# Questions to Ask of a Binder for a NarL/FixJ Response Regulator

The target is a DNA-binding response regulator of the NarL/FixJ family from Allokutzneria.

Target sequence: MMRVGYITGDRPAASWIYTLNGDLYGLNIVDVWYDAGAALAQPPRSDIDVWLVDHEAIAGHWDAFDRHRERDGRLVPVIVVCASEEHVARTLRRRVNAVLTEPVGAWDVLCAVSAAASGELFISPRMLRQYSQEIIHLLSPSNQRPEEELTERETEVLRLLAEGMSNSRIAAYLHISSATVGTHVLSIRRKLQAANRTEAVVQAYRMGLVTNRSVLEPSAI

Starting binder: SLKEEIQDLAVAFQANPKDTKAVEKLAKELGIDAKTFMKALKKIIKAIEKDYIKGDDLVDELIDKI

Modelled complex:
Amino acid sequence: MMRVGYITGDRPAASWIYTLNGDLYGLNIVDVWYDAGAALAQPPRSDIDVWLVDHEAIAGHWDAFDRHRERDGRLVPVIVVCASEEHVARTLRRRVNAVLTEPVGAWDVLCAVSAAASGELFISPRMLRQYSQEIIHLLSPSNQRPEEELTERETEVLRLLAEGMSNSRIAAYLHISSATVGTHVLSIRRKLQAANRTEAVVQAYRMGLVTNRSVLEPSAI
Amino acid sequence: SLKEEIQDLAVAFQANPKDTKAVEKLAKELGIDAKTFMKALKKIIKAIEKDYIKGDDLVDELIDKI
Repeated sequence: MMRVGYITGDRPAASWIYTLNGDLYGLNIVDVWYDAGAALAQPPRSDIDVWLVDHEAIAGHWDAFDRHRERDGRLVPVIVVCASEEHVARTLRRRVNAVLTEPVGAWDVLCAVSAAASGELFISPRMLRQYSQEIIHLLSPSNQRPEEELTERETEVLRLLAEGMSNSRIAAYLHISSATVGTHVLSIRRKLQAANRTEAVVQAYRMGLVTNRSVLEPSAI
Repeated sequence: SLKEEIQDLAVAFQANPKDTKAVEKLAKELGIDAKTFMKALKKIIKAIEKDYIKGDDLVDELIDKI
């Protein structure tokens, strides 16, 4: 059960968040603030595991917010909701665990909370493709090559992963088994030092192994 | 998209497991057994709780079988 503090503006962007509250989603919204100043005027909370914040509400308050959510030298995870895609890249400059854009679906919230609980980063596949260049520069200024070179087959699999294809769809496209695709994905993750599939795709963009414009048409049904 | 429909349905079904109408309707439209579909939706949500990547992969695998 993740205890969530929500900071929104004068118009709650996420009334749907209350429909996710409860044991079924593993979320417990412990408090809501309609003003960042009000939230930050209170003593730091020890009963919040993850912050959910609207970008507009927290903009201009980031340094104070980071100090407020600091605990034992670490920042309590934060998920940011942006009203528009214009603020995504700037928000990624902050130490965040997810950036979501309106309209926000319950599925994306569950994914973002899961990532925040494990200290990971959640970025939707569409956002990753659209902001790949900005994400590369903002998340980590790395120009390193993979620890080991990818094989030709691993490179093909990685490109299809970056398109958002499942292991099953990759298997069908390449005429190999799903088990074989899974083996390639594990090898790719190891070589790119990625804890999961999303991080492998982020590392692929950072290392120049894939591009944000693909000849392979990115549409997934 | 179908992926988004399945994602929304999985969340809604988890929130109200007694209401099976939407699951049964989509299962019929997709030509799959409703009980099997319900099991798949529950498995997807359970996977997200541990690792959202696995949950997302399970949605894609379900779609690929359809």

The structures and the changes in binding described here are all computed predictions, not laboratory measurements.

## 1. Q14A and K50I

On the binder's helix 1, the side chain of Gln14 hydrogen-bonds to the backbone of the target's Leu24 and packs against that residue. Lys50, on helix 3, only grazes the target's Ser114. What happens when Q14A and K50I are made together?

The mutant scores above the parent, so both substitutions are carried forward. Yet Ala14 keeps only a slight touch on Leu24, and Ile50 has no lasting contact with the target. The contacts don't explain the gain.

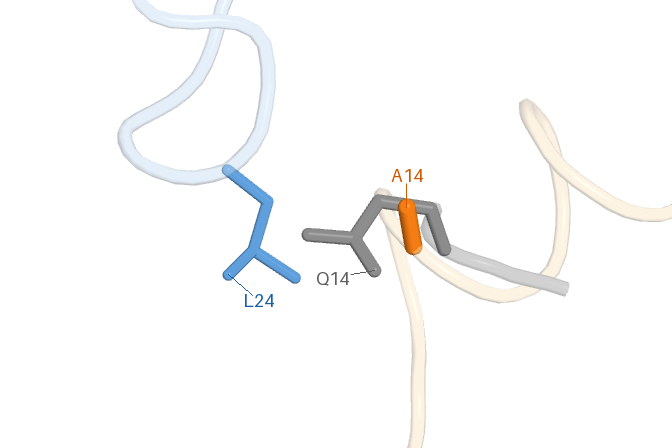
Q14A in close-up, with the old side chain gray, the new one orange and the target's Leu24 blue. Here and below, any dashes link polar atoms that lie close in one sampled model; the text follows the consensus of the predictions, so the two can differ.

## 2. A12L and D57I

Ala12 lies on helix 1, lightly touching the target's Tyr25. Asp57, on helix 4, does more: it packs on the target's Asn167, hydrogen-bonds to that residue's backbone and forms a salt bridge with Arg197. Can larger, greasy side chains serve at both positions, through A12L and D57I?

This mutant scores far below the parent, which stays as it was. The binder shifts in its modelled pose. Leu12 finds no steady contact, Ile57 packs on the target's Gly182 and Leu186 instead, and the binder's Asp60 loses its contacts with Ser166. A likely factor is that Ile57 has no charge to offer Arg197.

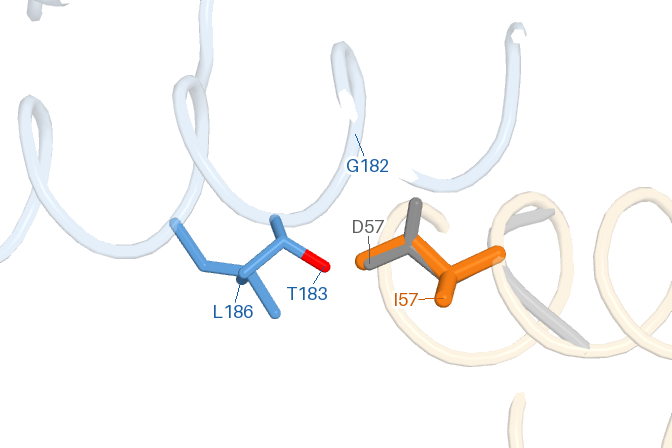
D57I, with the old binder laid onto the new pose, near the target's Gly182, Thr183 and Leu186.

## 3. Q7Y, A12M and D57Y

Gln7 packs on the target's Trp107 from helix 1. Ala12 and Asp57 have the contacts just described. What if the three become Tyr, Met and Tyr?

Q7Y, A12M and D57Y together are expected to reduce affinity greatly, and the parent is kept. The model can't place this mutant with confidence, so its new contacts can't be read. Tyr57, like Ile57, lacks the negative charge that Asp57 holds toward Arg197, which may contribute.

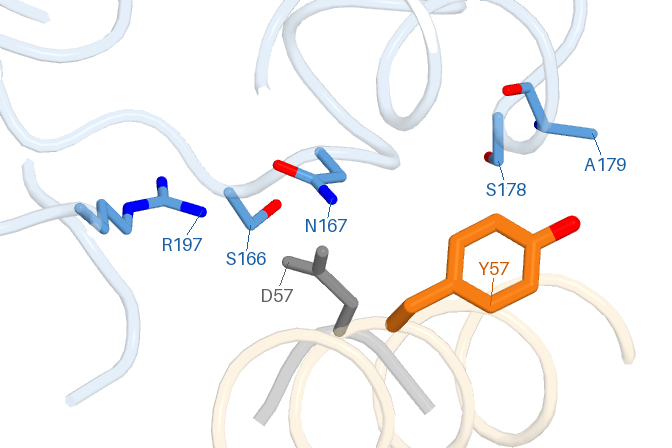
D57Y in close-up, with the target's Ser166, Asn167, Ser178, Ala179 and Arg197.

## 4. V11L and D56E

Val11, on helix 1, packs on the target's Tyr25, Ala106 and Trp107, and its backbone hydrogen-bonds to Tyr25. Asp56, on helix 4, merely brushes Trp107. Each substitution, V11L and D56E, adds a little length while keeping the chemical character. Is that harmless?

Far from it, by prediction: the mutant scores well below the parent and is set aside. Leu11 keeps every contact Val11 had, and Glu56 now packs on Trp107. However, the neighboring Asp57 loses its salt bridge with Arg197, and that lost charge pairing may be part of the cost.

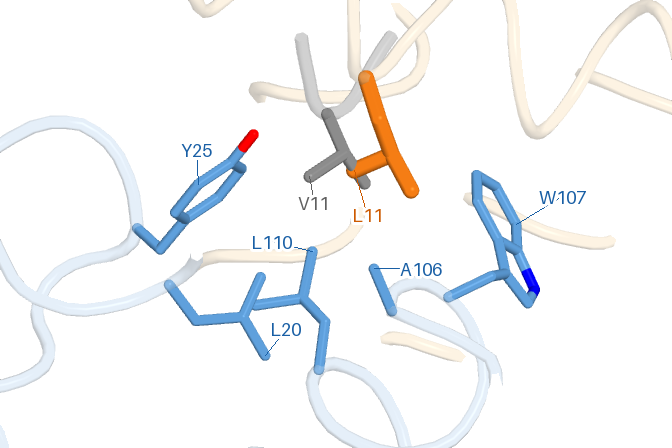
V11L in close-up, with the target's Leu20, Tyr25, Ala106, Trp107 and Leu110.

## 5. I53T, V59F and E61M

Three helix 4 residues change here. Ile53 packs on the target's Arg197, Val59 packs on Trp107, and Glu61 slightly touches Ser168. How do I53T, V59F and E61M fare as a set?

A large drop is predicted, and the parent remains. Thr53 packs on the target's Asn196 rather than Arg197, Phe59 still packs on Trp107, and Met61 has no steady contact. There are even gains: the binder's Ile45 packs on Trp107, and the backbone of Tyr52 hydrogen-bonds to Ser114. These contacts don't account for so large a loss.

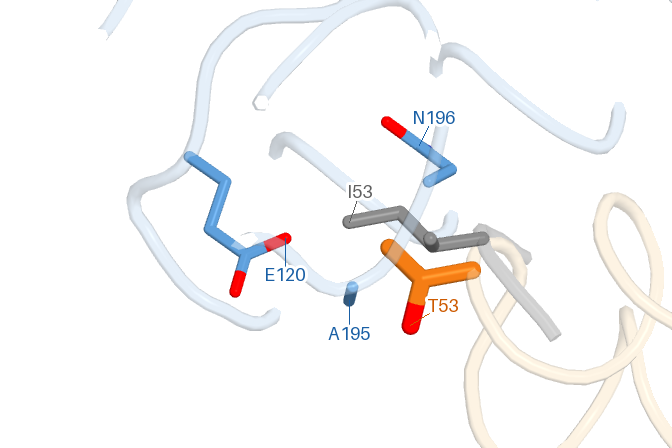
I53T, with the old binder laid onto the new pose, near the target's Glu120, Ala195 and Asn196.

## 6. A12F, I45Y and D60E

Ala12 still only skims Tyr25. Ile45, on helix 3, lightly touches the target's Trp107 and Leu110, while Asp60, on helix 4, hydrogen-bonds to Ser166 and packs on it. Does the interface have room for A12F, I45Y and D60E?

The mutant scores far below the parent, which is retained, and no reliable pose emerges. All three new side chains are larger than the old ones, so crowding is a reasonable suspicion, though it can't be pinned on any one of them.

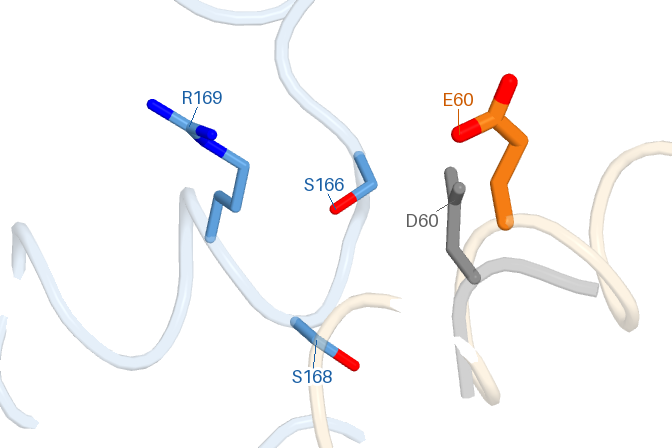
D60E in close-up, with the target's Ser166, Ser168 and Arg169.

## 7. A15E, D57V and D60P

Ala15 packs on the target's Tyr25 from helix 1. Asp57 holds Asn167 and Arg197, and Asp60 holds Ser166. What becomes of the interface with A15E, D57V and D60P?

Affinity is expected to fall sharply, so the parent carries on unchanged. The modelled pose is too uncertain to show what the new residues touch. Val57, being uncharged, could not replace the salt bridge to Arg197, which probably matters, but the other two substitutions may share the blame.

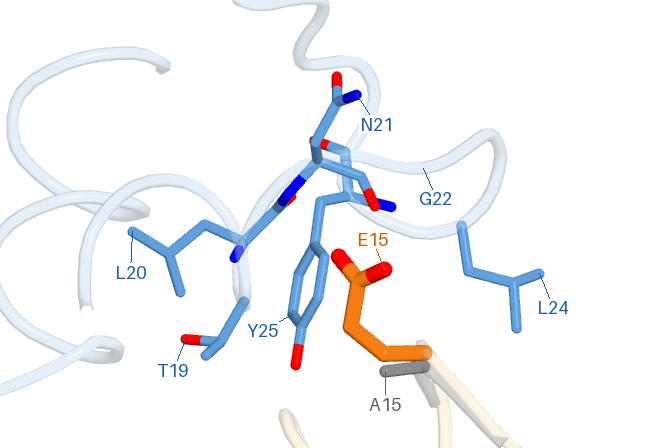
A15E, with the mutant laid onto the earlier pose, near the target's Thr19, Leu20, Asn21, Gly22, Leu24 and Tyr25.

## 8. A15V and Y52I

Ala15 sits against Tyr25. Tyr52, on helix 4, packs on the target's Cys111, Ala115 and Phe122. Would the branched aliphatic side chains of A15V and Y52I fit just as well?

The prediction says no, by a wide margin, and the parent stays. The pose is again unreliable, so there are no trustworthy new contacts to compare, and the loss can't be divided between the two positions.

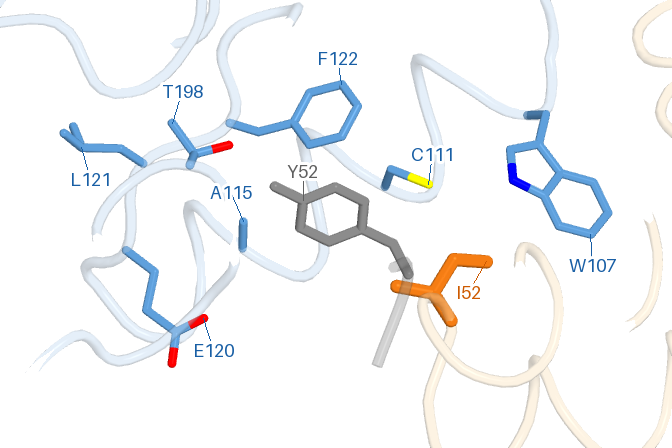
Y52I in close-up, with the target's Trp107, Cys111, Ala115, Glu120, Leu121, Phe122 and Thr198.

## 9. A12P and D64V

Both old residues make only slight contacts: Ala12 with the target's Tyr25, and Asp64, on helix 4, with Ser168. Can such marginal positions accept A12P and D64V?

The mutant scores far below the parent and is not kept. Pro12 still grazes Tyr25, while Val64 has no steady contact. The binder's Asp57 gains hydrogen bonds to Ser166 and to both the side chain and backbone of Ser168, but gives up its salt bridge with Arg197. Losing that charge pairing may outweigh the new bonds.

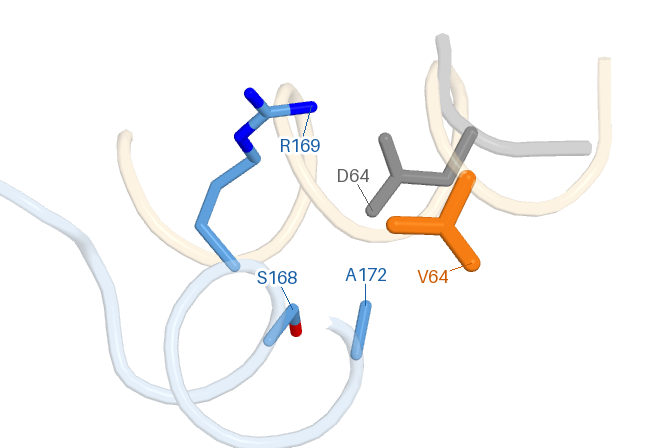
D64V in close-up, with the target's Ser168, Arg169 and Ala172.

## 10. P17M, I48V and V59F

Pro17, in a loop, packs on the target's Leu24. Ile48, on helix 3, packs on Trp107, Leu110 and Cys111, and its backbone hydrogen-bonds to Ser114. Val59 packs on Trp107. How much does the exact size of these nonpolar side chains matter in P17M, I48V and V59F?

Together they are expected to reduce affinity greatly, and the parent holds its place. No dependable pose is found. Val48 is smaller than Ile48 and may fill the space beside Trp107 less well, but the three effects can't be separated.

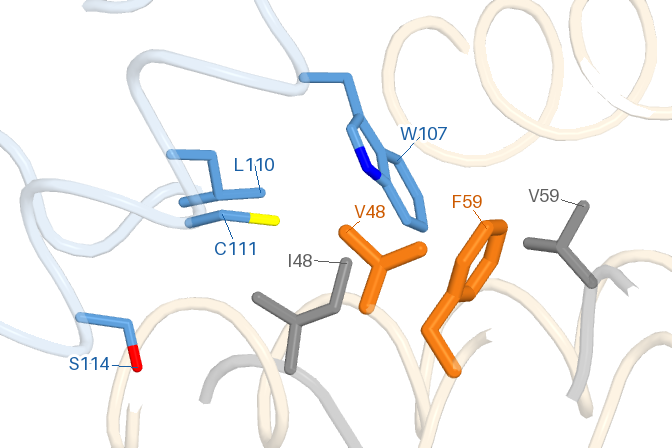
I48V and V59F, with the mutant laid onto the earlier pose, near the target's Trp107, Leu110, Cys111 and Ser114.

## 11. E49N, I53D and G55A

Glu49, on helix 3, slightly touches the target's Leu24 and Ser114. On helix 4, Ile53 packs on Arg197 and Gly55 brushes Trp107. What do E49N, I53D and G55A change?

The mutant is expected to enhance affinity, and all three substitutions join the parent. Asn49's side chain hydrogen-bonds to the backbones of Leu24 and Tyr25. Asp53 forms a salt bridge with Arg189, hydrogen-bonds to the backbone of Arg197 and packs on Asn196 and Arg197. Ala55 now packs on Trp107. Asp60 loses its contacts with Ser166. Placing a negative charge near Arg189 is a plausible part of the gain.

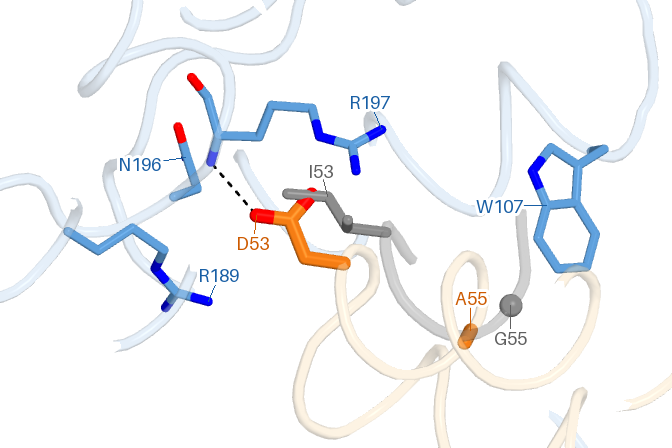
I53D and G55A in close-up, with the target's Trp107, Arg189, Asn196 and Arg197.

## 12. K3T, D57M and E61T

In the new parent, Asp57 hydrogen-bonds to the target's Asn167. Lys3, on helix 1, lightly touches Ser166, and Glu61 lightly touches Ser178 and Ala179. Does the stronger parent tolerate K3T, D57M and E61T?

It scores above this mutant, so nothing is carried forward, though the drop is less severe than a collapse. Thr3 has no steady contact, Thr61 only grazes Ala179, and Met57 packs on Gly182 and Leu186. Nonpolar Met57 can't renew the hydrogen bond to Asn167, a possible reason for the loss.

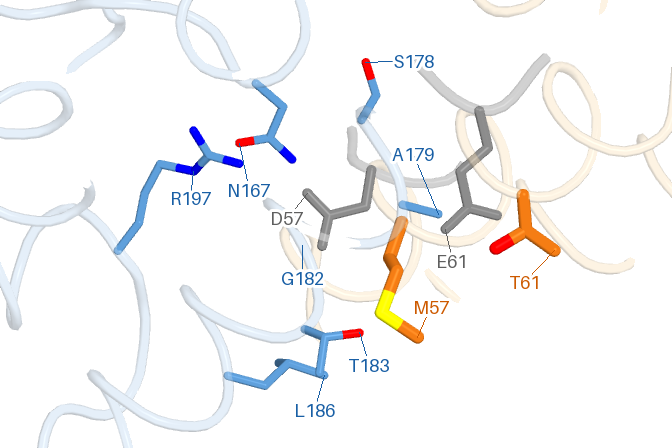
D57M and E61T in close-up, with the target's Asn167, Ser178, Ala179, Gly182, Thr183, Leu186 and Arg197.

## 13. D53N and V59A

Asp53 now bridges to Arg189 and also holds Arg197 and Asn196, while Val59 packs on Trp107. D53N removes a charge and V59A removes bulk. Which contacts survive?

Few do: Asn53 packs only on Arg197, and Ala59 has no steady contact. The mutant scores far below the parent, which is kept. Val11's backbone regains a hydrogen bond to Tyr25, but Ile45 and Lys46 lose their packing on Leu24. Uncharged Asn53 cannot form a salt bridge with Arg189, which likely contributes.

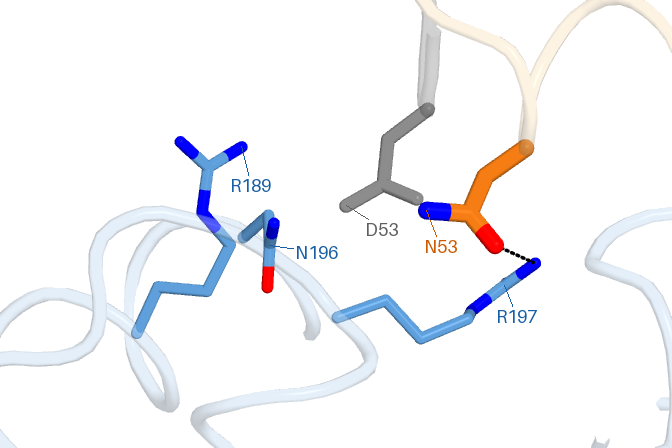
D53N in close-up, with the target's Arg189, Asn196 and Arg197.

## 14. Y52P and D56N

Tyr52 packs on the target's Cys111, Ala115, Phe122 and Asn196, and its side chain hydrogen-bonds to Asn196 and to the backbone of Leu121. Asp56 forms a salt bridge with Arg197. What follows if Y52P and D56N give all of that polar bonding away?

The mutant scores above the parent, and both substitutions are adopted. Pro52 packs on Cys111, Ser114 and Phe122. Asn56 hydrogen-bonds to Trp107 and packs on it. Elsewhere, Asp57 packs on Asn167 and Asp60 on Ser166, while some packing on Leu24 and Tyr25 is lost. The new contacts with Trp107 may help, but the two substitutions aren't tested apart.

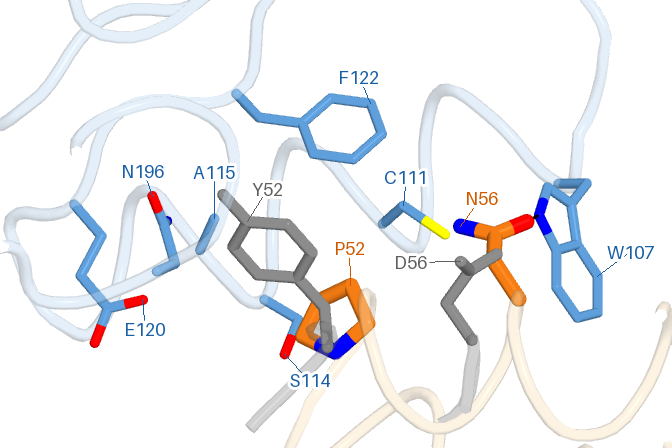
Y52P and D56N in close-up, with the target's Trp107, Cys111, Ser114, Ala115, Glu120, Phe122 and Asn196.

## 15. A10L, P52K and D60E

Ala10, on helix 1, barely meets the target's Trp107. Pro52 packs on Cys111, Ser114 and Phe122, and Asp60 packs on Ser166. Can A10L, P52K and D60E be absorbed?

A steep loss is predicted, and the parent stands. The pose can't be trusted, so the new contacts remain unknown. Charged Lys52 is probably a poor match for nonpolar surroundings such as Phe122, though it does not act alone here.

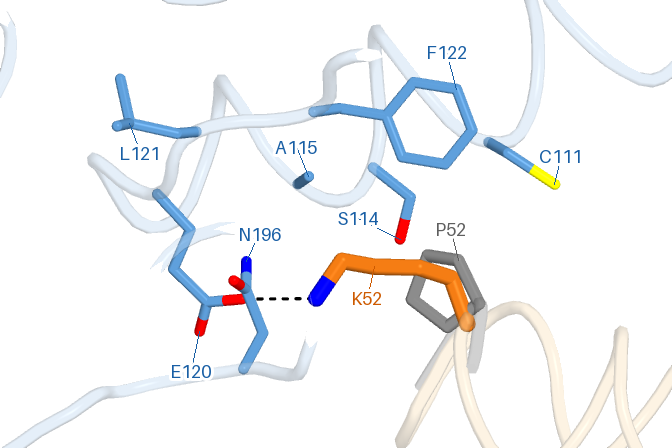
P52K in close-up, with the target's Cys111, Ser114, Ala115, Glu120, Leu121, Phe122 and Asn196.

## What this target wants from a binder

The best design is the mutant from question 14, carrying Q14A, E49N, K50I, Y52P, I53D, G55A and D56N. It scores far above the starting binder.

Final binder: SLKEEIQDLAVAFAANPKDTKAVEKLAKELGIDAKTFMKALKKIIKAINIDPDKANDLVDELIDKI

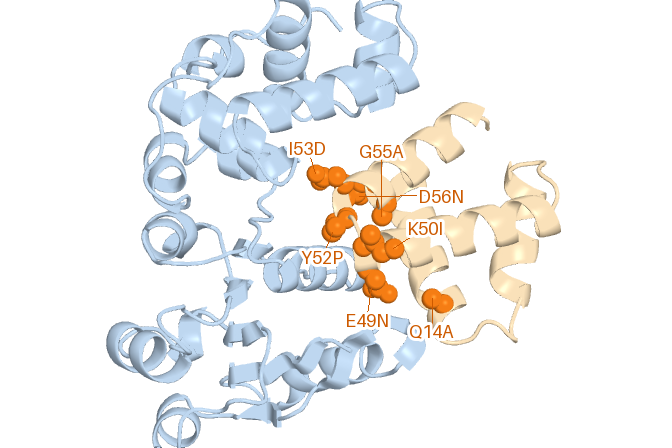
The whole final complex, target pale blue and binder pale orange, with the side chains that differ from the start as orange spheres.

The predictions favor a nonpolar patch around the target's Trp107, with Val11, Ile44, Ile48, Ala55 and Val59 packed against it. Keep their sizes: V11L, I48V, V59F and V59A appear only in mutants that score far lower, always with other substitutions.

Near Arg189 and Arg197, they favor acids. Asp53 arrives with a gain, and mutants with Thr or Asn there fall. Asp57 is best left alone, since Ile, Tyr, Val and Met all accompany losses. Asp60, beside Ser166, is also worth keeping, as Glu and Pro fare badly in company.

Around Tyr25, small residues are the safer choice at positions 12 and 15, while Asn49 supplies hydrogen bonds to the backbone. Position 52, near Cys111 and Phe122, accepts Tyr or Pro, but Ile and Lys accompany large losses.

Avoid trading acids for greasy side chains on helix 4, or adding bulk to helix 1. Because nearly every lesson comes from combined substitutions, each is a lead to test singly, not a rule.